Scientist: The site centres on a serine in a target helix, with a glutamate and an arginine close by and an exposed strand alongside. The target is a putative sensor histidine kinase from Heliorestis convoluta, or possibly one domain of it: MENTRFLVKEKNKETEVQENLDRVMTHLNSIILEIRLYVHDLRPLRIEKGLLSDVIQERLHFLRRASSLLIDFSIQGEEPEELATQLKEDLLLIINESLTNAIRHARSTKVQIMLIYKAQGMHLSIHDNGIGISTLNKGGFGIASMIERASRIGGTLTIASPPEGGTKVEGFFPY

The starting design is a minibinder of 65 residues: MSWRELTREEIEEVLRRNGQEEVARRLINVKGYAAVNKRGTTVYVFEARRPNGSPAAAIIVEPPQ

Predicted complex (target, then binder):
């Protein structure tokens, strides 16, 4: 009787410890990925001469190696030869912030990114399958940064928690 | 930047012109606010509840006219 109670108590303690370790590991992995994203973002990146799509692909290649997040990136149309540097920089930061938000939601397993080049501007769509935005203060600085970037380049931007779940970021940015 | 609360008609119009009319129809107790920044950009913030009671939100950024 005493040994049985002891074994049950030890088993319950082991389960609690394992669950706590799993939560800590999840938080650490999220923080490590966030740090890696910011470190990569802080490296001098000159996009003046390069294609925006190539810079995005390099960022996504890094993220795919650094996380288990499934990232689907598609491009339609032809990228104009002379996109303004400010436009390319601000779009990259909007994409980066959206990816950071998706990672912070520990339950996101997939993100879809679509970039469509049109005659008068480009359409951007980013949709994750996480728990969505439940309050406007979630994530802190990221949403305010996206608003400022879209405002600076004269684009429309919608950030929403659609009924089917996740977060959807959409915008149209004129050339 | 000072925030102004939107009327129900304004909420529906802003959501409609930004492709969010289906979202507006599915949500309850929708509240909306607007502010204009120094560049003339209008920022809209929407808060609502889903039918199951969970919170929902949206942000819309429109350039000046």
């Amino acid at each position: 009787m005493e040994n049985t109670r002891f074994l049950v108590k030890e088993k319950n303690k082991e389960t609690e410890v394992q669950e706590n370790l799993d939560r800590v590991m999840t938080h650490l992995n999220s923080i490590i990925l966030e740090i890696r994203l910011y470190v990569h973002d802080l490296r001098p990146l000159r996009i003046e001469k390069g294609l925006l799509s190539d810079v995005i692909q390099e960022r996504l290649h890094f993220l795919r190696r650094a996380s288990s997040l499934l990232i689907d990136f598609s491009i339609q149309g032809e990228e104009p030869e002379e996109l303004a540097t400010q436009l390319k920089e601000d779009l990259l930061l909007i994409i980066n912030e959206s990816l950071t938000n998706a990672i912070r939601h520990a339950r996101s397993t997939k993100v879809q990114i679509m970039l469509i080049y049109k005659a008068q501007g480009m359409h951007l769509s980013i949709h994750d399958n996480g728990i969505g935005i439940s309050t406007l203060n979630k994530g802190g600085f990221g949403i305010a940064s996206m608003i400022e970037r879209a405002s600076r380049i004269g684009g429309t931007l919608t950030i929403a928690s659609p009924p089917e779940g996740g977060t959807k970021v959409e915008g149209f940015f004129p050339y | 930047m000072s925030w102004r609360e939107l009327t129900r008609e304004e909420i529906e119009e802003v959501l409609r012109r930004n492709g969010q009319e289906e979202v507006a129809r599915r949500l309850i107790n929708v509240k909306g606010y607007a502010a204009v920044n120094k560049r003339g950009t209008t920022v809209y913030v929407f808060e609502a509840r889903r039918p199951n009671g969970s919170p929902a939100a949206a942000i819309i950024v429109e350039p000046p006219q």

How do they meet?

Colleague: Every structure and binding outcome here comes from prediction, not measurement. The binder's Asn37 and Thr41 hydrogen-bond to that serine, Ser151. Its third strand pairs with the target's strand through backbone hydrogen bonds, from binder Ile59 to target Ile159 and from binder Val61 to target Leu157. Each mutant is compared with the template, the best design so far.

Scientist: Does E47Y+P63I weaken or strengthen the association?

Colleague: It is predicted to weaken it greatly. In the template, the binder's Glu47, on its second strand, has no lasting contact, while its loop residue Pro63 rests on the target's Gly154, Gly155 and Thr156. The mutant has no reliable placement on the target, and this pair alone cannot show which replacement is responsible.

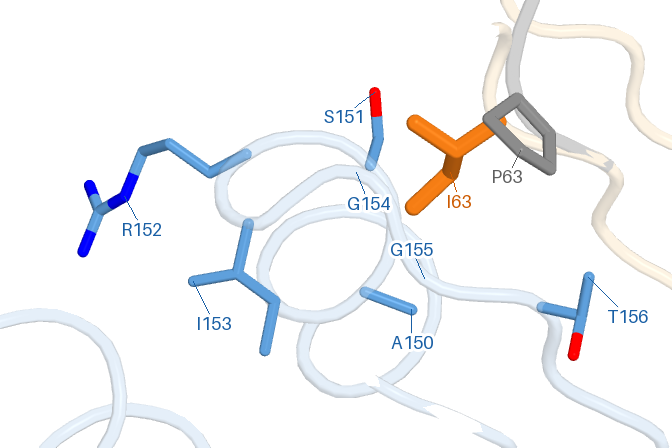
P63I from the double mutant, laid onto the template's pose near Gly154, Gly155 and Thr156, with the old side chain gray, the new one orange and target residues blue. These views use one predicted model apiece and draw its polar contacts as dashes; only those that persist from model to model count as bonds in the text.

Scientist: Could R50Q cost the binder some grip?

Colleague: No, the predicted grip stays about the same. The binder's Arg50, on the second strand, only grazes the target's Ser161, and glutamine makes no consistent contact. There seems to be little to lose, and the template stays.

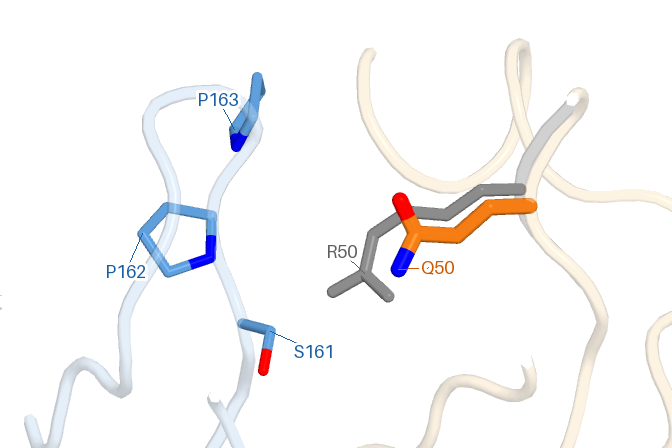
R50Q near the target's Ser161, Pro162 and Pro163.

Scientist: Does A58E weaken the interaction?

Colleague: Yes, severely, in the prediction. The binder's Ala58, on the pairing strand, lies against the target's Ala160. Glutamate touches Thr158 as well, and new contacts form with the target's Thr135, but the binder's second helix loses its contacts from Gln20 to Thr158 and from Val23 to Pro163. A charge with no partner probably sits badly on this small nonpolar spot.

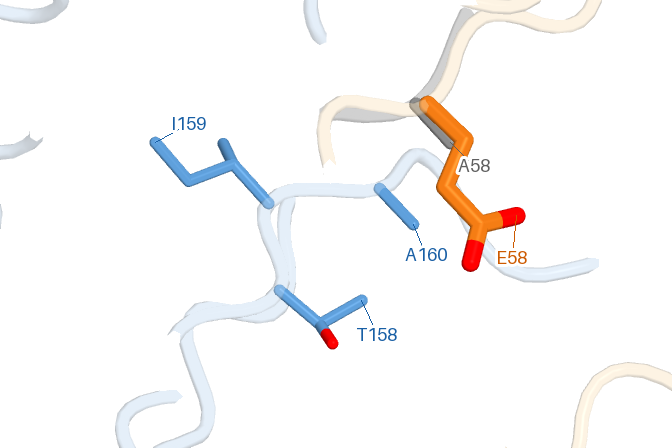
A58E beside the target's Thr158, Ile159 and Ala160.

Scientist: Is P63I by itself an upgrade?

Colleague: No, a large predicted downgrade. The binder again has no trustworthy pose, so this replacement is enough to do the damage without E47Y. Proline's compact ring may fit against the target's glycine pair and hold the binder's backbone in shape, in a way branched isoleucine cannot.

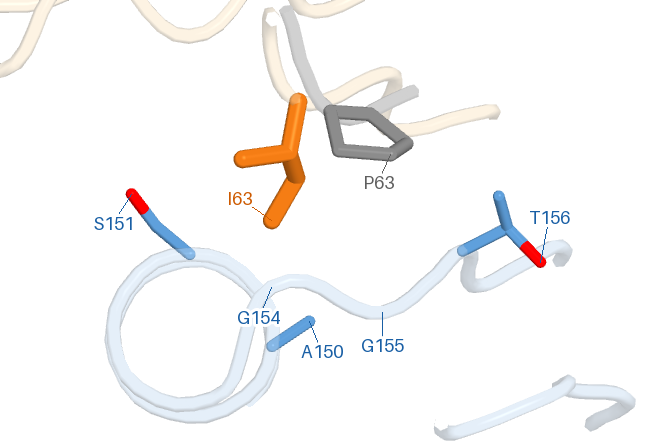
P63I near the target's Gly154, Gly155 and Thr156.

Scientist: What happens to affinity with V23Q?

Colleague: Predicted affinity holds roughly steady. The binder's Val23, on the second helix, touches the target's Pro163, and glutamine reaches Pro162 too. This edge of the interface apparently accepts either a polar or a nonpolar side chain. The template keeps valine.

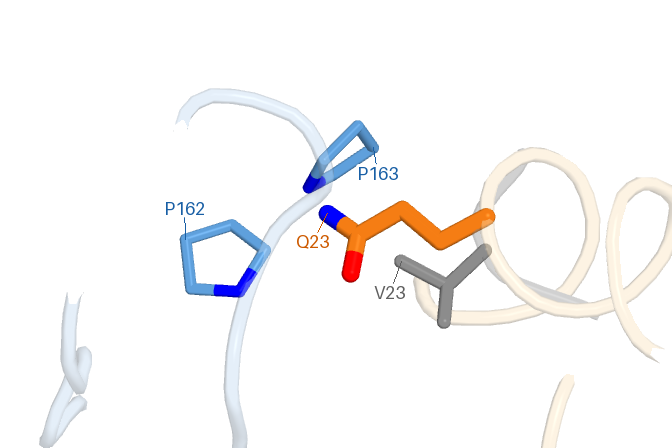
V23Q beside the target's Pro162 and Pro163.

Scientist: Does R39Y+T41A weaken or strengthen the association?

Colleague: It strengthens the modelled association, and this mutant becomes the template. The binder's Arg39, in a loop, forms a salt bridge with the target's Glu148 but also lies against the like-charged Arg152. Tyrosine hydrogen-bonds to Glu148 and lays its ring against Glu148, Ser151 and Arg152, plausibly keeping a polar link without the repulsion. On the binder's second strand, Ala41 still touches Ser151 but gives up threonine's hydrogen bond. Either replacement, or both, could supply the gain.

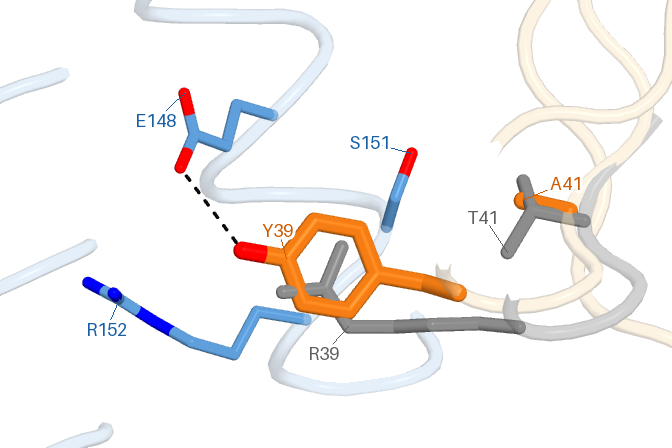
R39Y+T41A beside the target's Glu148, Ser151 and Arg152.

Scientist: Could V43M cost some grip?

Colleague: Yes, the computed grip loosens. The binder's Val43, on the second strand, sits against Ile147 of the target helix. Methionine does too, and the binder's Ile59 gains a contact with the target's Leu136, so the contacts don't explain the loss. Perhaps short, branched valine suits the strand better than a long, flexible chain.

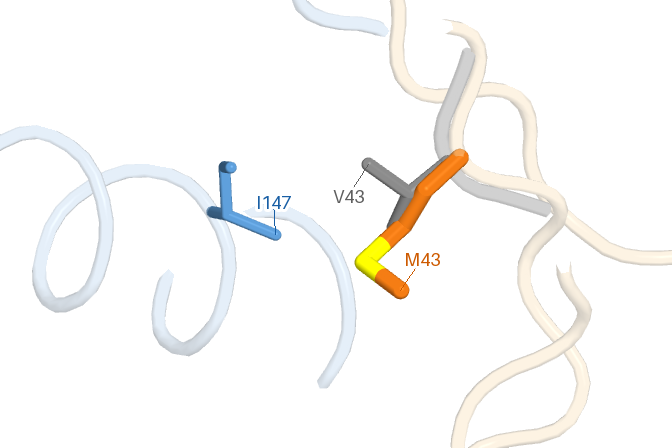
V43M against the target's Ile147.

Scientist: Does I59Y weaken the interaction?

Colleague: No, the interaction is predicted to tighten, and Tyr59 joins the template. The binder's Ile59 leans on the target's Ile143 and Ile147. Tyrosine keeps those contacts and the backbone hydrogen bond, and adds packing against Ile133 and Ile159. Elsewhere, the binder's Arg26, Pro55 and Val61 pick up the target's Pro163, Leu136 and Ser151, respectively. The broad ring probably covers this cluster of isoleucines more fully.

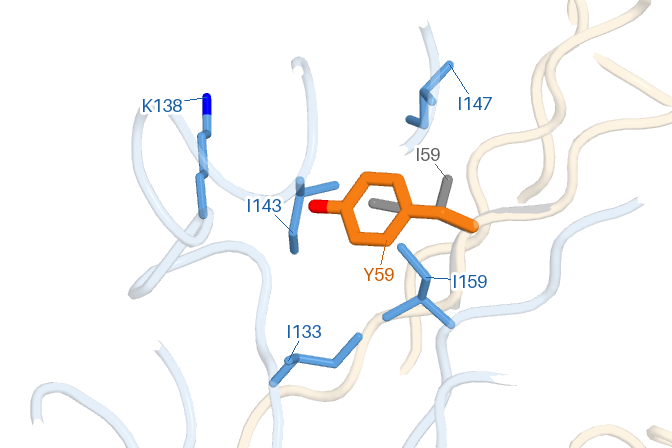
I59Y among the target's Ile133, Ile143, Ile147 and Ile159.

Scientist: Is A58I an upgrade?

Colleague: Yes, a predicted upgrade, and it is carried forward. Like alanine, the binder's Ile58 meets the target's Ala160, while its neighbour Tyr59 loses touch with Ile147. No new partner accounts for the gain. Isoleucine offers more nonpolar surface and favors a strand conformation, which might explain why it helps where glutamate hurts.

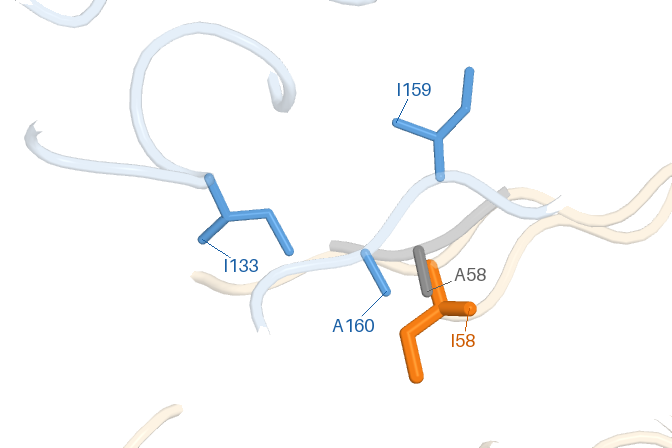
A58I near the target's Ile133, Ile159 and Ala160.

Scientist: What happens to affinity with the reversal Y59I?

Colleague: Predicted affinity falls. In this template, the binder's Tyr59 lies against the target's Ile143 and Ile159. Isoleucine keeps Ile143 and the backbone bond but trades packing on Ile159 for Ile147. A new salt bridge from the binder's Arg26 to the target's Glu164 doesn't compensate. The ring thus seems preferable with either alanine or isoleucine next door.

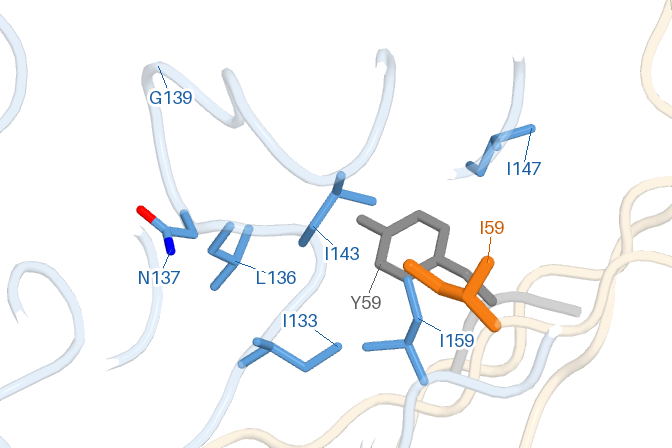
Y59I among the target's Ile143, Ile147 and Ile159.

Scientist: Does Q20R+Y39E weaken or strengthen the association?

Colleague: It weakens it sharply in the model. Arginine in place of the binder's Gln20 keeps the contact with the target's Thr158 and adds a salt bridge to Glu170. The binder's Glu39 still touches Ser151 and Arg152, but loses tyrosine's hydrogen bond and packing with Glu148. Putting an acid near that target glutamate is a likely problem, though the two replacements can't be judged separately.

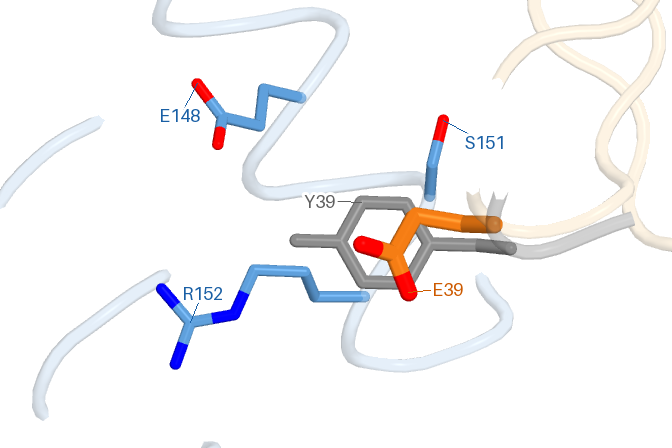
Y39E beside the target's Glu148, Ser151 and Arg152.

Scientist: Could restoring threonine with A41T cost some grip?

Colleague: Yes, the grip is expected to loosen. Both side chains touch the target's Ser151, and threonine doesn't recover the hydrogen bond it makes in the starting design. Its hydroxyl and extra bulk may be a burden without that bond. In this template, then, alanine earns its place in the binder on its own.

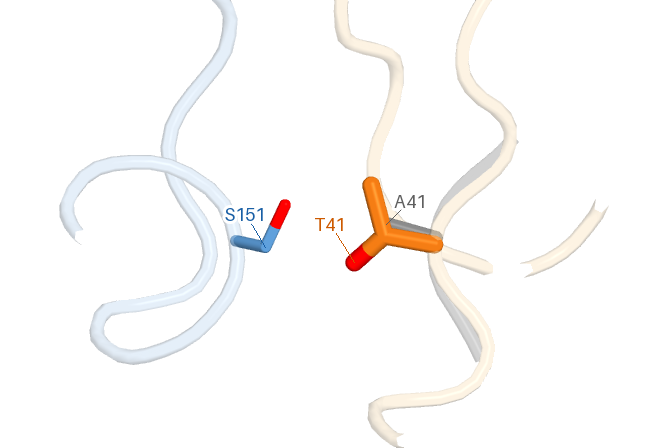
A41T at the target's Ser151, with the old binder laid onto the new pose.

Scientist: Does I58Q weaken the interaction?

Colleague: Yes, it weakens the predicted interaction. Glutamine still meets the target's Ala160, and the binder's Tyr59 regains Ile147, so no lost contact explains it. Together with the glutamate result, this suggests that binder position 58 dislikes polar side chains even when they are uncharged.

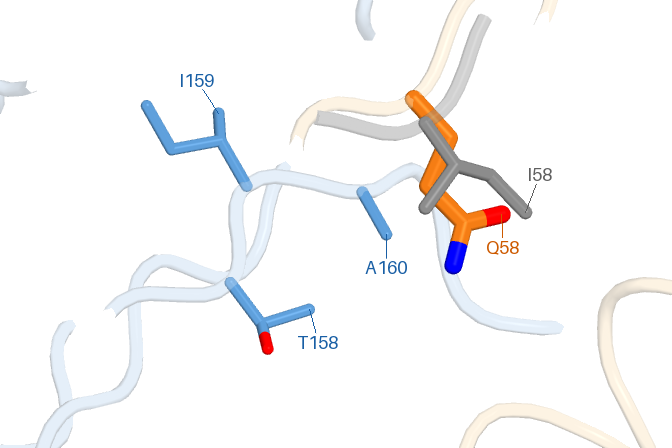
I58Q beside the target's Thr158, Ile159 and Ala160.

Scientist: Is Y59K an upgrade?

Colleague: No, a downgrade by the prediction. The binder's Lys59 keeps the backbone bond and the contact with the target's Ile143, but no longer packs against Ile159. A slender chain with a charged tip is probably a poor substitute for a ring among isoleucines.

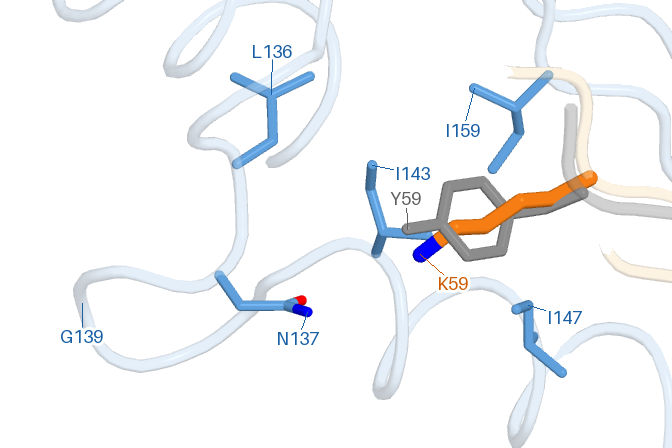
Y59K near the target's Ile143, Ile147 and Ile159.

Scientist: What happens to affinity with A56V?

Colleague: Computed affinity hardly moves. The binder's Ala56, on the third strand, just brushes the target's Ile133, and valine brushes Ser134 instead. The binder's Glu47 gains a salt bridge to the target's Lys138, and its Tyr59 touches Ile147, without clear benefit. The position looks peripheral, and alanine stays.

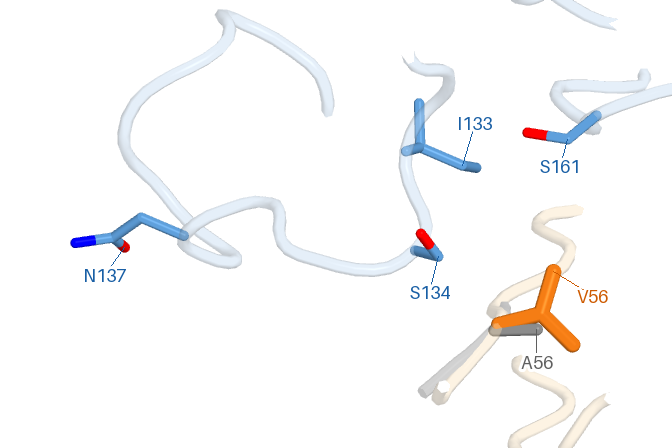
A56V near the target's Ile133 and Ser134.

Scientist: Does A41V+Y59G weaken or strengthen the association?

Colleague: The predicted association is far weaker, with no dependable pose. Valine adds bulk where the binder's Ala41 meets the target's Ser151. Glycine removes the ring that lies on Ile143 and Ile159, and may make the pairing strand floppy. Both concerns fit the earlier mutants, but their shares are unknown.

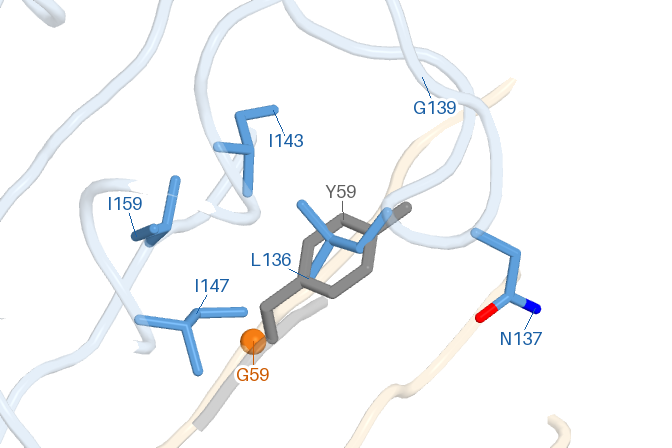
Y59G near the target's Ile143, Ile147 and Ile159.

Scientist: Could E22D+Y39S cost some grip?

Colleague: Yes, the modelled grip loosens. The binder's Glu22, on the second helix, only skims the target's Pro163, and aspartate holds no steady contact. The binder's Ser39 keeps Ser151 but loses Glu148 and Arg152, while its Tyr59 regains Ile147. Serine has a hydroxyl but lacks tyrosine's reach and ring, which makes it the likelier cause, although it isn't tested alone.

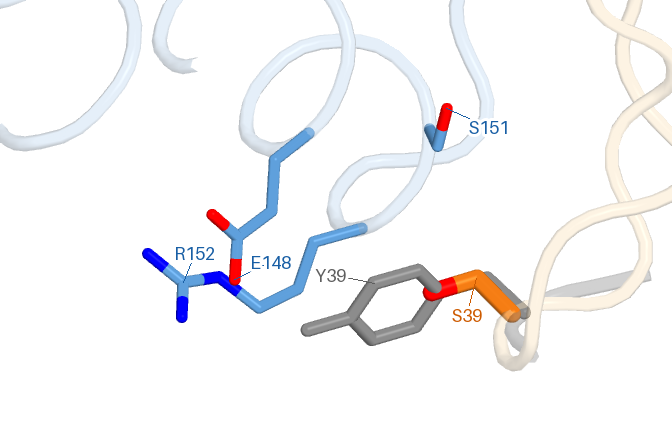
Y39S beside the target's Glu148, Ser151 and Arg152.

Scientist: Which design comes out best overall?

Colleague: The one carrying R39Y+T41A+A58I+I59Y. It is predicted to bind far better than the start, with a confidently modelled interface: MSWRELTREEIEEVLRRNGQEEVARRLINVKGYAAVNKYGATVYVFEARRPNGSPAAIYIVEPPQ

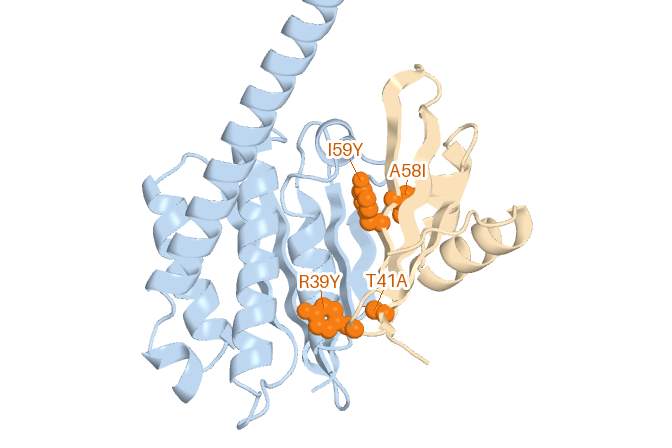
The final complex, with the target pale blue, the binder pale orange and the side chains that differ from the start as orange spheres.

Scientist: So what does this target want from a binder?

Colleague: The predictions favor a strand that pairs with the target's Leu157 and Ile159 through binder positions 61 and 59. They favor an aromatic ring at 59 against the target's Ile143 and Ile159, a branched nonpolar side chain at 58 over Ala160, and proline at 63 against the glycine loop.

Along the target helix, they favor valine over methionine at binder position 43, against Ile147, and a small alanine at 41, against Ser151, to which the binder's Asn37 keeps its hydrogen bond. Tyrosine at 39 bridges the target's Glu148 and Arg152, though its evidence comes only from double mutants.

They argue against polar side chains at binder position 58, giving up the ring at 59, added bulk at 41, isoleucine at 63, and probably acidic or small residues at 39. The replacements at 23, 50 and 56 make little predicted difference, and an extra salt bridge at the rim is no guarantee of a gain.